This review covers a three-helix minibinder of 86 residues and its target, a PTS EIIA type-1 domain-containing protein from Bacillota; the target sequence may be a single domain of the full protein. Proteins of this family pass phosphate along during bacterial sugar uptake.

Target: MFFFKKNKNLKAFLTGKLVSIDQVNDDVFSQKMMGDGIAIKPSDDKIYSPCDGTVEVVFEGSEHAIGIVMDNGVQVMIHCGLNTVNLTGICSSKVKKGDKVKAGQLIMTFDREKLKAGNYDDITMMVVLDQGNAKKITFVNDQDVVAKETDIAQII

Starting binder: DREMEEELIRYIRELMQILKEAREVRKAREANGNYGKMNKEQRRKFRRYRRLYRRIWRRGSRRSRASRDLRREILEEMMKIMILFI

Co-folded model of the target and the binder:
């Protein structure tokens, strides 16, 4: 165990294929209008917190989007799928507003088969809504990632 | 403080109007099959919503519980608005 290892990294929130946010088929994400970030094409149906923090928002109804704030003021949003805002019974949050979470904690499950059957894209984004006190947040290049284990971003 | 509460109330009024407008924009995009693309006016409106969100978020925590609760409600509604474009 290394004493100098900083917990300033964000962990993969899904297992799957990580791609650049600019490859998402929605210009709000791809043009970084929500903020910089990355996306994961999922191979699993469980979504985990990328960080220690506090749940600020769970989108009511669909439960497809969760906002988390870290103690350093960094705010991220995890958004499951594209055009999923009106879908009920597909995403299920395992947390609620005000909950404290740890990196690697399960925060959402979703029904990948129903999304595919409805011709929805299940690509899932993490965007940085605010960088807080961080000087810089950098993201890894395209690669396969494992939820809870792979670092996907560094907060400097 | 009364001045900060009045500013938050003004943000709520603006947010409610923006939410209604965003819902109408999304319905039009769905009807026309234009998912993933915004026209110039829609982009300008979204950037305005994003700036308002950032202003409310960066005003930091308030001391009173009532002010923090109102701020959290505003942020939830702002997230709903932004998500309606996606």
């Amino acid at each position: 165990m290394f004493f100098f290892k900083k917990n300033k990294n964000l962990k993969a929130f899904l297992t799957g294929k990580l791609v650049s946010i600019d490859q998402v088929n929605d210009d709000v994400f791809s043009q970084k209008m929500m903020g910089d970030g990355i996306a994961i094409k999922p191979s699993d149906d469980k979504i985990y917190s990328p960080c220690d923090g506090t749940v600020e928002v769970v989108f009511e109804g669909s439960e497809h989007a969760i906002g988390i704030v870290m103690d350093n003021g960094v705010q991220v949003m995890i958004h499951c799928g594209l055009n999923t805002v009106n879908l009920t019974g597909i995403c299920s949050s395992k947390v609620k507003k005000g909950d404290k979470v740890k990196a690697g904690q399960l925060i959402m499950t979703f029904d990948r088969e129903k999304l595919k059957a409805g011709n929805y894209d299940d690509i899932t984004m993490m965007v940085v809504l605010d960088q807080g006190n961080a000087k810089k947040i950098t993201f890894v290049n395209d690669q396969d990632v494992v939820a809870k284990e792979t670092d996907i971003a560094q907060i400097i | 403080d009364r001045e900060m509460e009045e500013e938050l109330i003004r943000y709520i009024r603006e947010l409610m109007q923006i939410l209604k407008e965003a819902r109408e924009v999304r319905k039009a995009r769905e009807a026309n099959g234009n998912y993933g693309k915004m026209n110039k006016e829609q982009r300008r409106k979204f950037r305005r919503y994003r700036r308002l969100y950032r202003r409310i978020w960066r005003r930091g925590s308030r001391r009173s519980r009532a002010s923090r609760d109102l701020r959290r409600e505003i942020l939830e509604e702002m997230m709903k608005i932004m998500i309606l474009f996606i």

The structures here were computed, and the outcomes were judged from those models; nothing was measured.

The site on the target was a greasy patch with charges around it. V28, F29, M33 and M34 formed one part of the patch, and V57, F59, A65 and M77 another. The target's D27 and D130 supplied negative charge, and its K97 supplied positive charge. The starting binder covered this surface mostly with helices 2 and 3. From helix 2, F46 and W57 packed on the target, while R43 and R58 formed salt bridges with target D27 and D130. From helix 3, M79, M82 and I83 faced the greasy patch, and E76 paired with target K97. The binder's last residue, I86, sat against target V28, F29, M34 and H79.

The first step combined R26T in helix 1 with R58H in helix 2. In the parent, R26 packed on target V85 and R58 held a salt bridge with target D130. Grafting R26T and R58H onto the parent was predicted to loosen its grip on the target, so the parent stayed. Neither new side chain was placed with confidence. Histidine is a weaker partner for an acid than arginine, which may have contributed, but the two changes could not be separated.

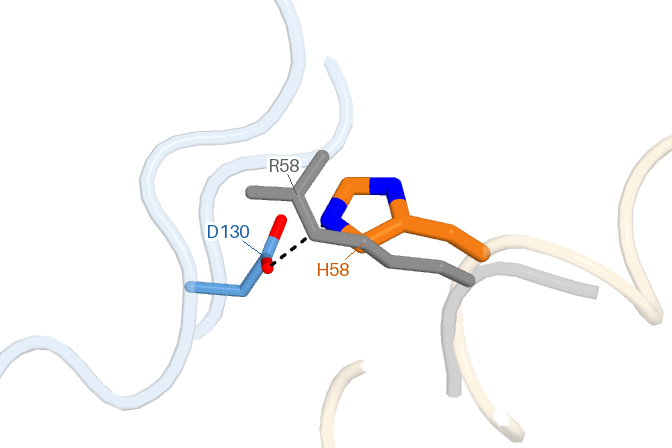
Close-up of R58H, with the old side chain in gray, the new one in orange and target D130 in blue. Here and below, any dashes link polar atoms that lie close in one sampled model; the text counts only contacts that most of the models share.

The next step was I86N, at the end of the chain, where the isoleucine packed on target V28, F29, M34 and H79. The predicted verdict for the I86N variant was a badly impaired binder, and the parent was kept. The model gave no reliable position for the asparagine. A polar side chain probably suited this largely greasy pocket poorly.

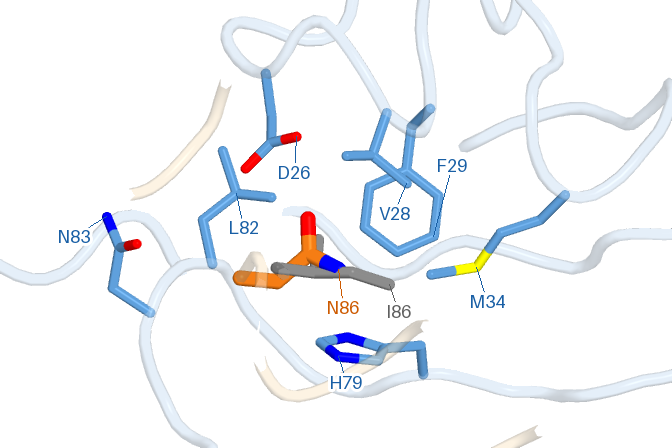
Close-up of I86N, with target residues D26, V28, F29, M34, H79, L82 and N83.

Position 86 then changed again, to threonine, together with M38F in the loop before helix 2. M38 packed on target V28, and its backbone hydrogen-bonded to target D27. With M38F and I86T on board, the binder's engagement with the target was expected to be impaired, and the parent did not change. Both new side chains were left without a trustworthy placement. Threonine is smaller and more polar than isoleucine, a plausible part of the loss, though M38F may have shared in it.

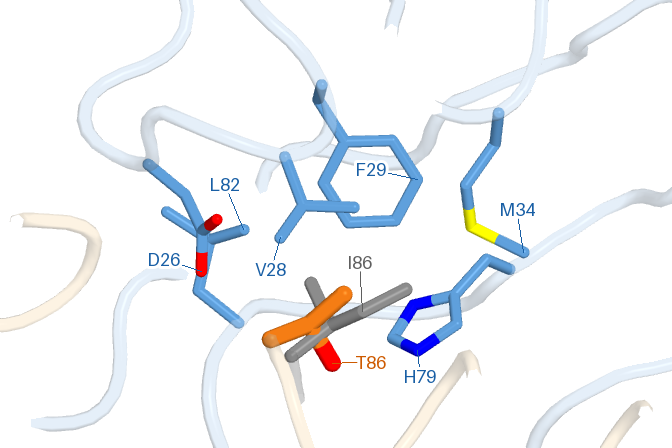
Close-up of I86T, with target residues D26, V28, F29, M34, H79 and L82.

Y53R came next, in the middle of helix 2, where the tyrosine hydrogen-bonded to target Q75. As a result of Y53R, predicted affinity decreased sharply, and the substitution was dropped. The arginine had no well-defined pose. It is longer and charged, and it probably could not stand in for the tyrosine's aromatic ring and hydroxyl.

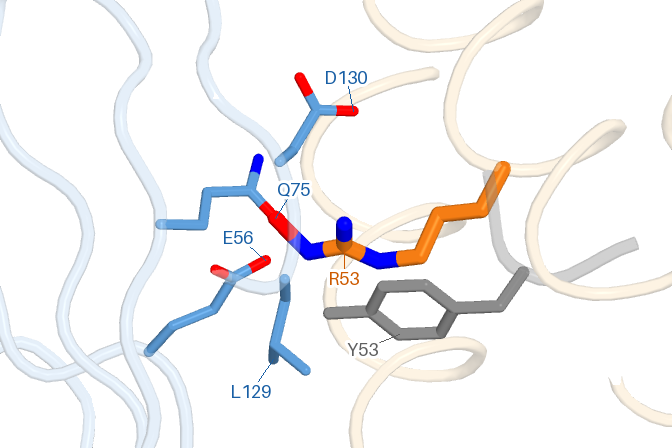
Close-up of Y53R, with target residues E56, Q75, L129 and D130.

The following step, F46Y, added a single hydroxyl to a helix 2 ring that packed on target V28, M33 and M34. Bearing the F46Y substitution, the binder was predicted to bind the target less strongly, and the parent carried on unchanged. The tyrosine could not be placed confidently. The likely cost was a polar group put among greasy neighbors.

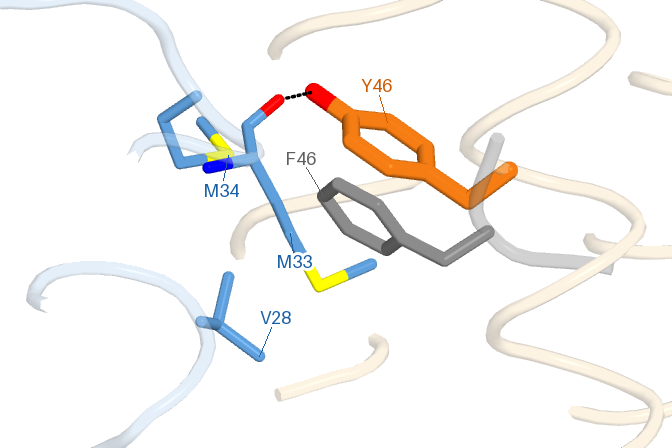
Close-up of F46Y, with target residues V28, M33 and M34.

Next, R58K and M82V were made together. R58 held the salt bridge with target D130, and M82, in helix 3, packed on target M34. Grafting the pair onto the parent was predicted to loosen its grip on the target severely, so neither was kept. The model settled on no clear pose for either residue. Lysine keeps the positive charge, so lost charge was not an obvious cause; valine is shorter than methionine and may have filled less space, but this pair alone could not show which change mattered.

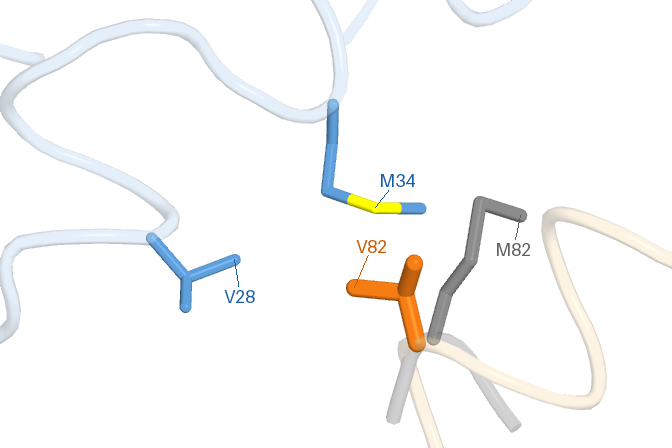
Close-up of M82V, with target residues V28 and M34.

W57I and I83A were also tried as a pair. W57, in helix 2, packed on target E56, V69, Q75 and D130, and I83, in helix 3, packed on target F59, A65 and M77. The verdict on this variant, again a prediction, was a badly impaired binder, and the parent stood. Confident poses were missing at both positions. Both substitutions removed bulk from the interface, which probably hurt, in shares that cannot be assigned.

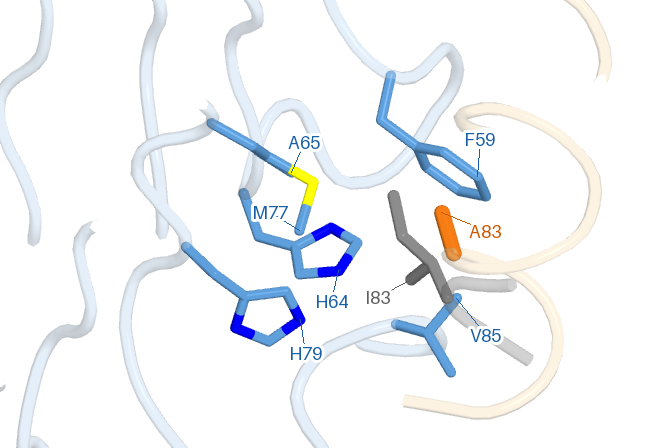
Close-up of I83A, with target residues F59, H64, A65, M77, H79 and V85.

I86L was a gentler change at the chain end, swapping one greasy side chain for another of the same size against target V28, F29, M34 and H79. With leucine there, engagement with the target was expected to be impaired, and isoleucine remained in the parent. The leucine was not confidently placed. Since size and greasiness were matched, the shape of the side chain probably mattered.

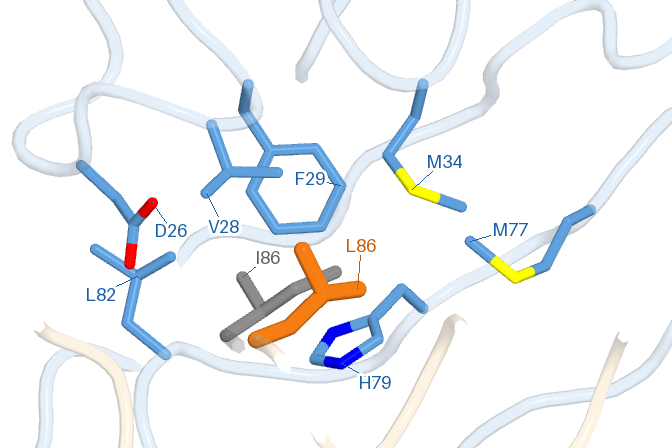
Close-up of I86L, with target residues D26, V28, F29, M34, M77, H79 and L82.

The next step joined I83V to I86T, trimming I83 where it packed on target F59, A65 and M77, and I86 where it packed on target V28, F29, M34 and H79. As a result of I83V and I86T, predicted affinity decreased sharply, and both were discarded. Neither replacement had a dependable pose. Two smaller side chains probably left the greasy contacts underfilled, but their effects stayed tangled.

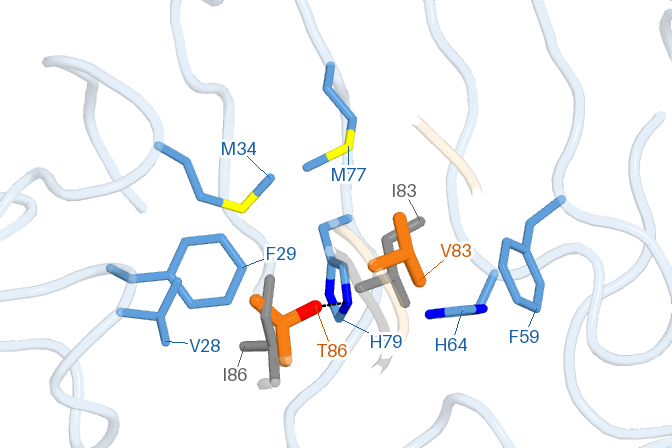
Close-up of I83V and I86T, with target residues V28, F29, M34, F59, H64, M77 and H79.

G36R placed a long, charged side chain in the loop between helices 1 and 2, where the glycine had made no steady contact with the target. Bearing the G36R substitution, the binder was predicted to bind the target with about the same strength, and the change was not carried forward. R36 packed on target N25, and its backbone hydrogen-bonded to the backbone of target D27. These added contacts brought no clear predicted benefit.

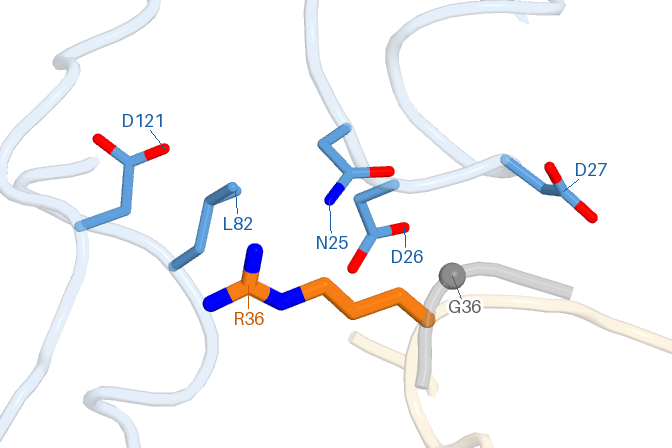
Close-up of G36R, with target residues N25, D26, D27, L82 and D121.

Helix 3 then took two substitutions, R71K and M79F. R71 had no steady target contact, while M79 packed on target V57 and L129. Grafting both onto the parent was predicted to improve its grip on the target, and the double variant became the new parent. K71 still made no steady contact, whereas F79 packed on target V57, A65, G67, M77 and L129. Elsewhere, the backbone of G33 hydrogen-bonded to target N83, K37 packed on target D27, and R54 formed a salt bridge with target D130. The broad aromatic ring probably suited this greasy surface, although R71K was never tested apart from it.

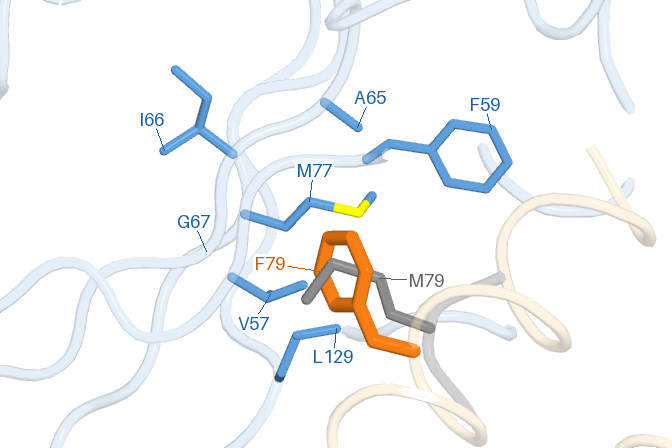
Close-up of M79F, with target residues V57, F59, A65, I66, G67, M77 and L129.

M78L, also in helix 3, changed a residue with no steady contact to the target. The predicted verdict for this variant was an improved binder, and M78L joined the parent. L78 did not touch the target steadily either. The binder's R43 now formed a salt bridge with target D27, and G36 made a backbone-to-backbone hydrogen bond with the same residue, while the new contacts of G33 and K37 disappeared. The contacts at position 78 do not explain the gain.

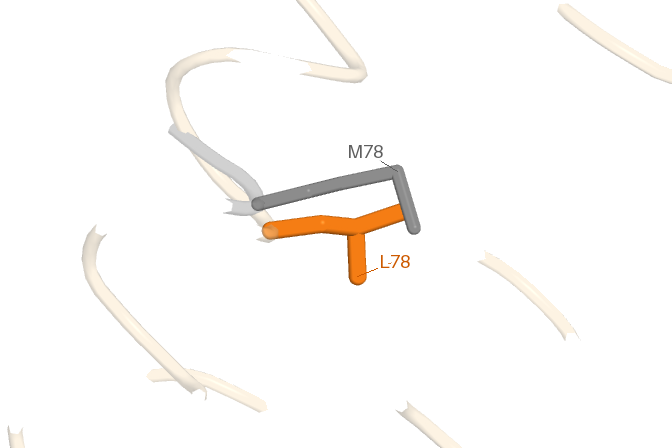
Close-up of M78L, where no target residue is close enough to be drawn.

I86N was then repeated on this new parent, in which I86 packed on target V28, F29 and M34. With asparagine at the chain end, engagement with the target was expected to be badly impaired, and the parent was retained. The new side chain again lacked a confident position. The likely reason was unchanged: a polar group facing greasy residues.

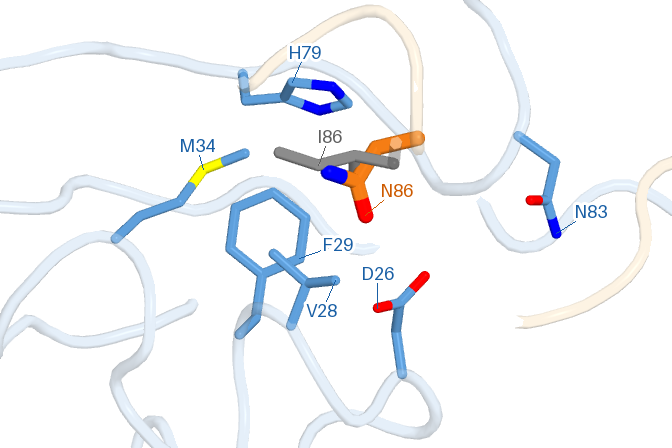
Close-up of I86N on the newer parent, with target residues D26, V28, F29, M34, H79 and N83.

L84N altered a helix 3 residue at the margin of the interface, where the leucine made only slight contact with target V85. As a result of L84N, predicted affinity increased, and the substitution was carried forward. N84 made light contact with target F59 and V85, and the binder's R26 gained a hydrogen bond to target N83. A polar side chain was evidently tolerated at this margin, but such faint contacts do not account for the gain.

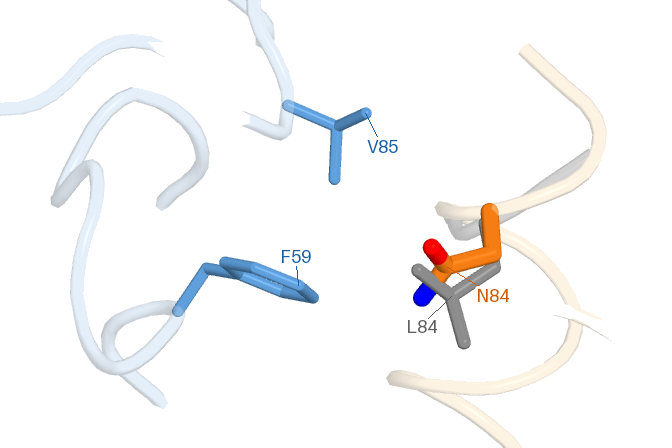
Close-up of L84N, with target residues F59 and V85.

L75G and I83A were tried together in helix 3. L75 had no steady target contact, and I83 now packed on target F59, M77 and V85. Bearing L75G and I83A, the binder was predicted to bind the target much less strongly, and the parent remained. Neither position was modelled with confidence. Glycine tends to loosen helices and alanine gives up greasy bulk, so either change could have contributed.

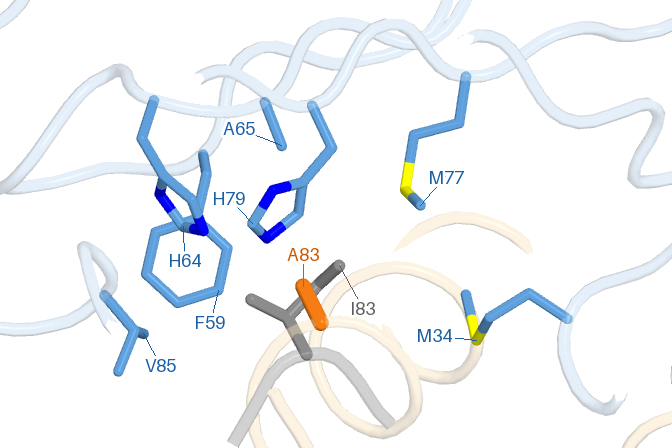
Close-up of I83A, with target residues M34, F59, H64, A65, M77, H79 and V85.

M82V returned, this time alone, at the helix 3 position that packed on target M34. Grafting M82V onto the parent was predicted to loosen its grip on the target severely, and methionine stayed. The valine had no reliable pose. The shorter side chain probably filled the space less well, and this result makes M82V a likely contributor to the earlier loss alongside R58K.

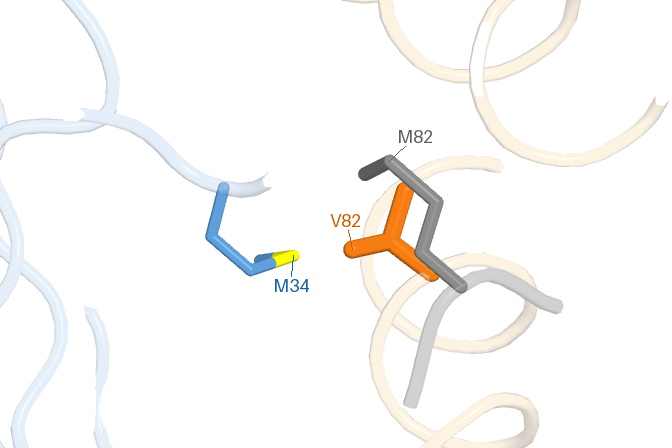
Close-up of M82V made alone, with target residue M34.

I86N was tried once more, now with L84N in the parent and I86 still packed on target V28, F29 and M34. The verdict, as predicted, was a badly impaired binder, and the substitution was rejected. Once again the asparagine was not confidently placed. The same mismatch between a polar side chain and a greasy surface remains the simplest explanation.

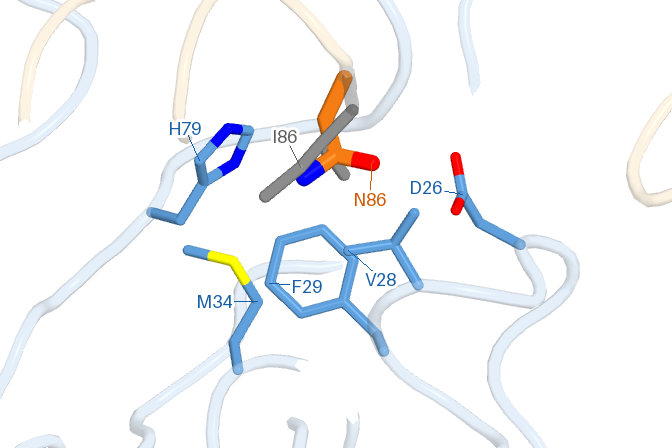
Close-up of I86N on the parent carrying L84N, with target residues D26, V28, F29, M34 and H79.

The best design overall was therefore the parent carrying R71K, M79F, M78L and L84N, predicted to be far better than the starting binder.

Final binder: DREMEEELIRYIRELMQILKEAREVRKAREANGNYGKMNKEQRRKFRRYRRLYRRIWRRGSRRSRASRDLKREILEELFKIMINFI

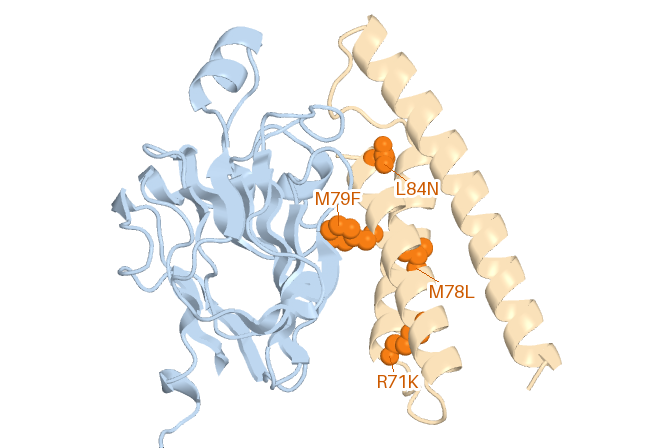
The whole final complex, with the target in pale blue, the binder in pale orange and the side chains that differ from the start as orange spheres.

For this target, the predictions favor a greasy core on the binder framed by well-placed charges. Position 86 carried the clearest lesson: isoleucine was preferred against target V28, F29 and M34, leucine was worse, and asparagine was far worse on three different parents. Threonine also appeared only in losing variants, always with a second change. At position 82 the predictions favor methionine over the shorter valine, and at position 46 phenylalanine over tyrosine. Y53, which hydrogen-bonds to target Q75, should not be replaced by arginine.

Other positions call for more caution. I83 and W57 are best kept large and greasy, but their smaller replacements were tested only in pairs. Phenylalanine at 79 looks favorable across target V57, F59, A65 and M77, though it arrived with R71K. Arginine at 58 suits target D130, and R43 and E76 pair with target D27 and K97; of these three, only R58 was varied, and never alone. M78L and L84N show that predicted gains can also come from positions with little or no direct contact, for reasons the models leave open. Above all, the predictions advise against placing polar groups in the greasy center or trimming the side chains that fill it.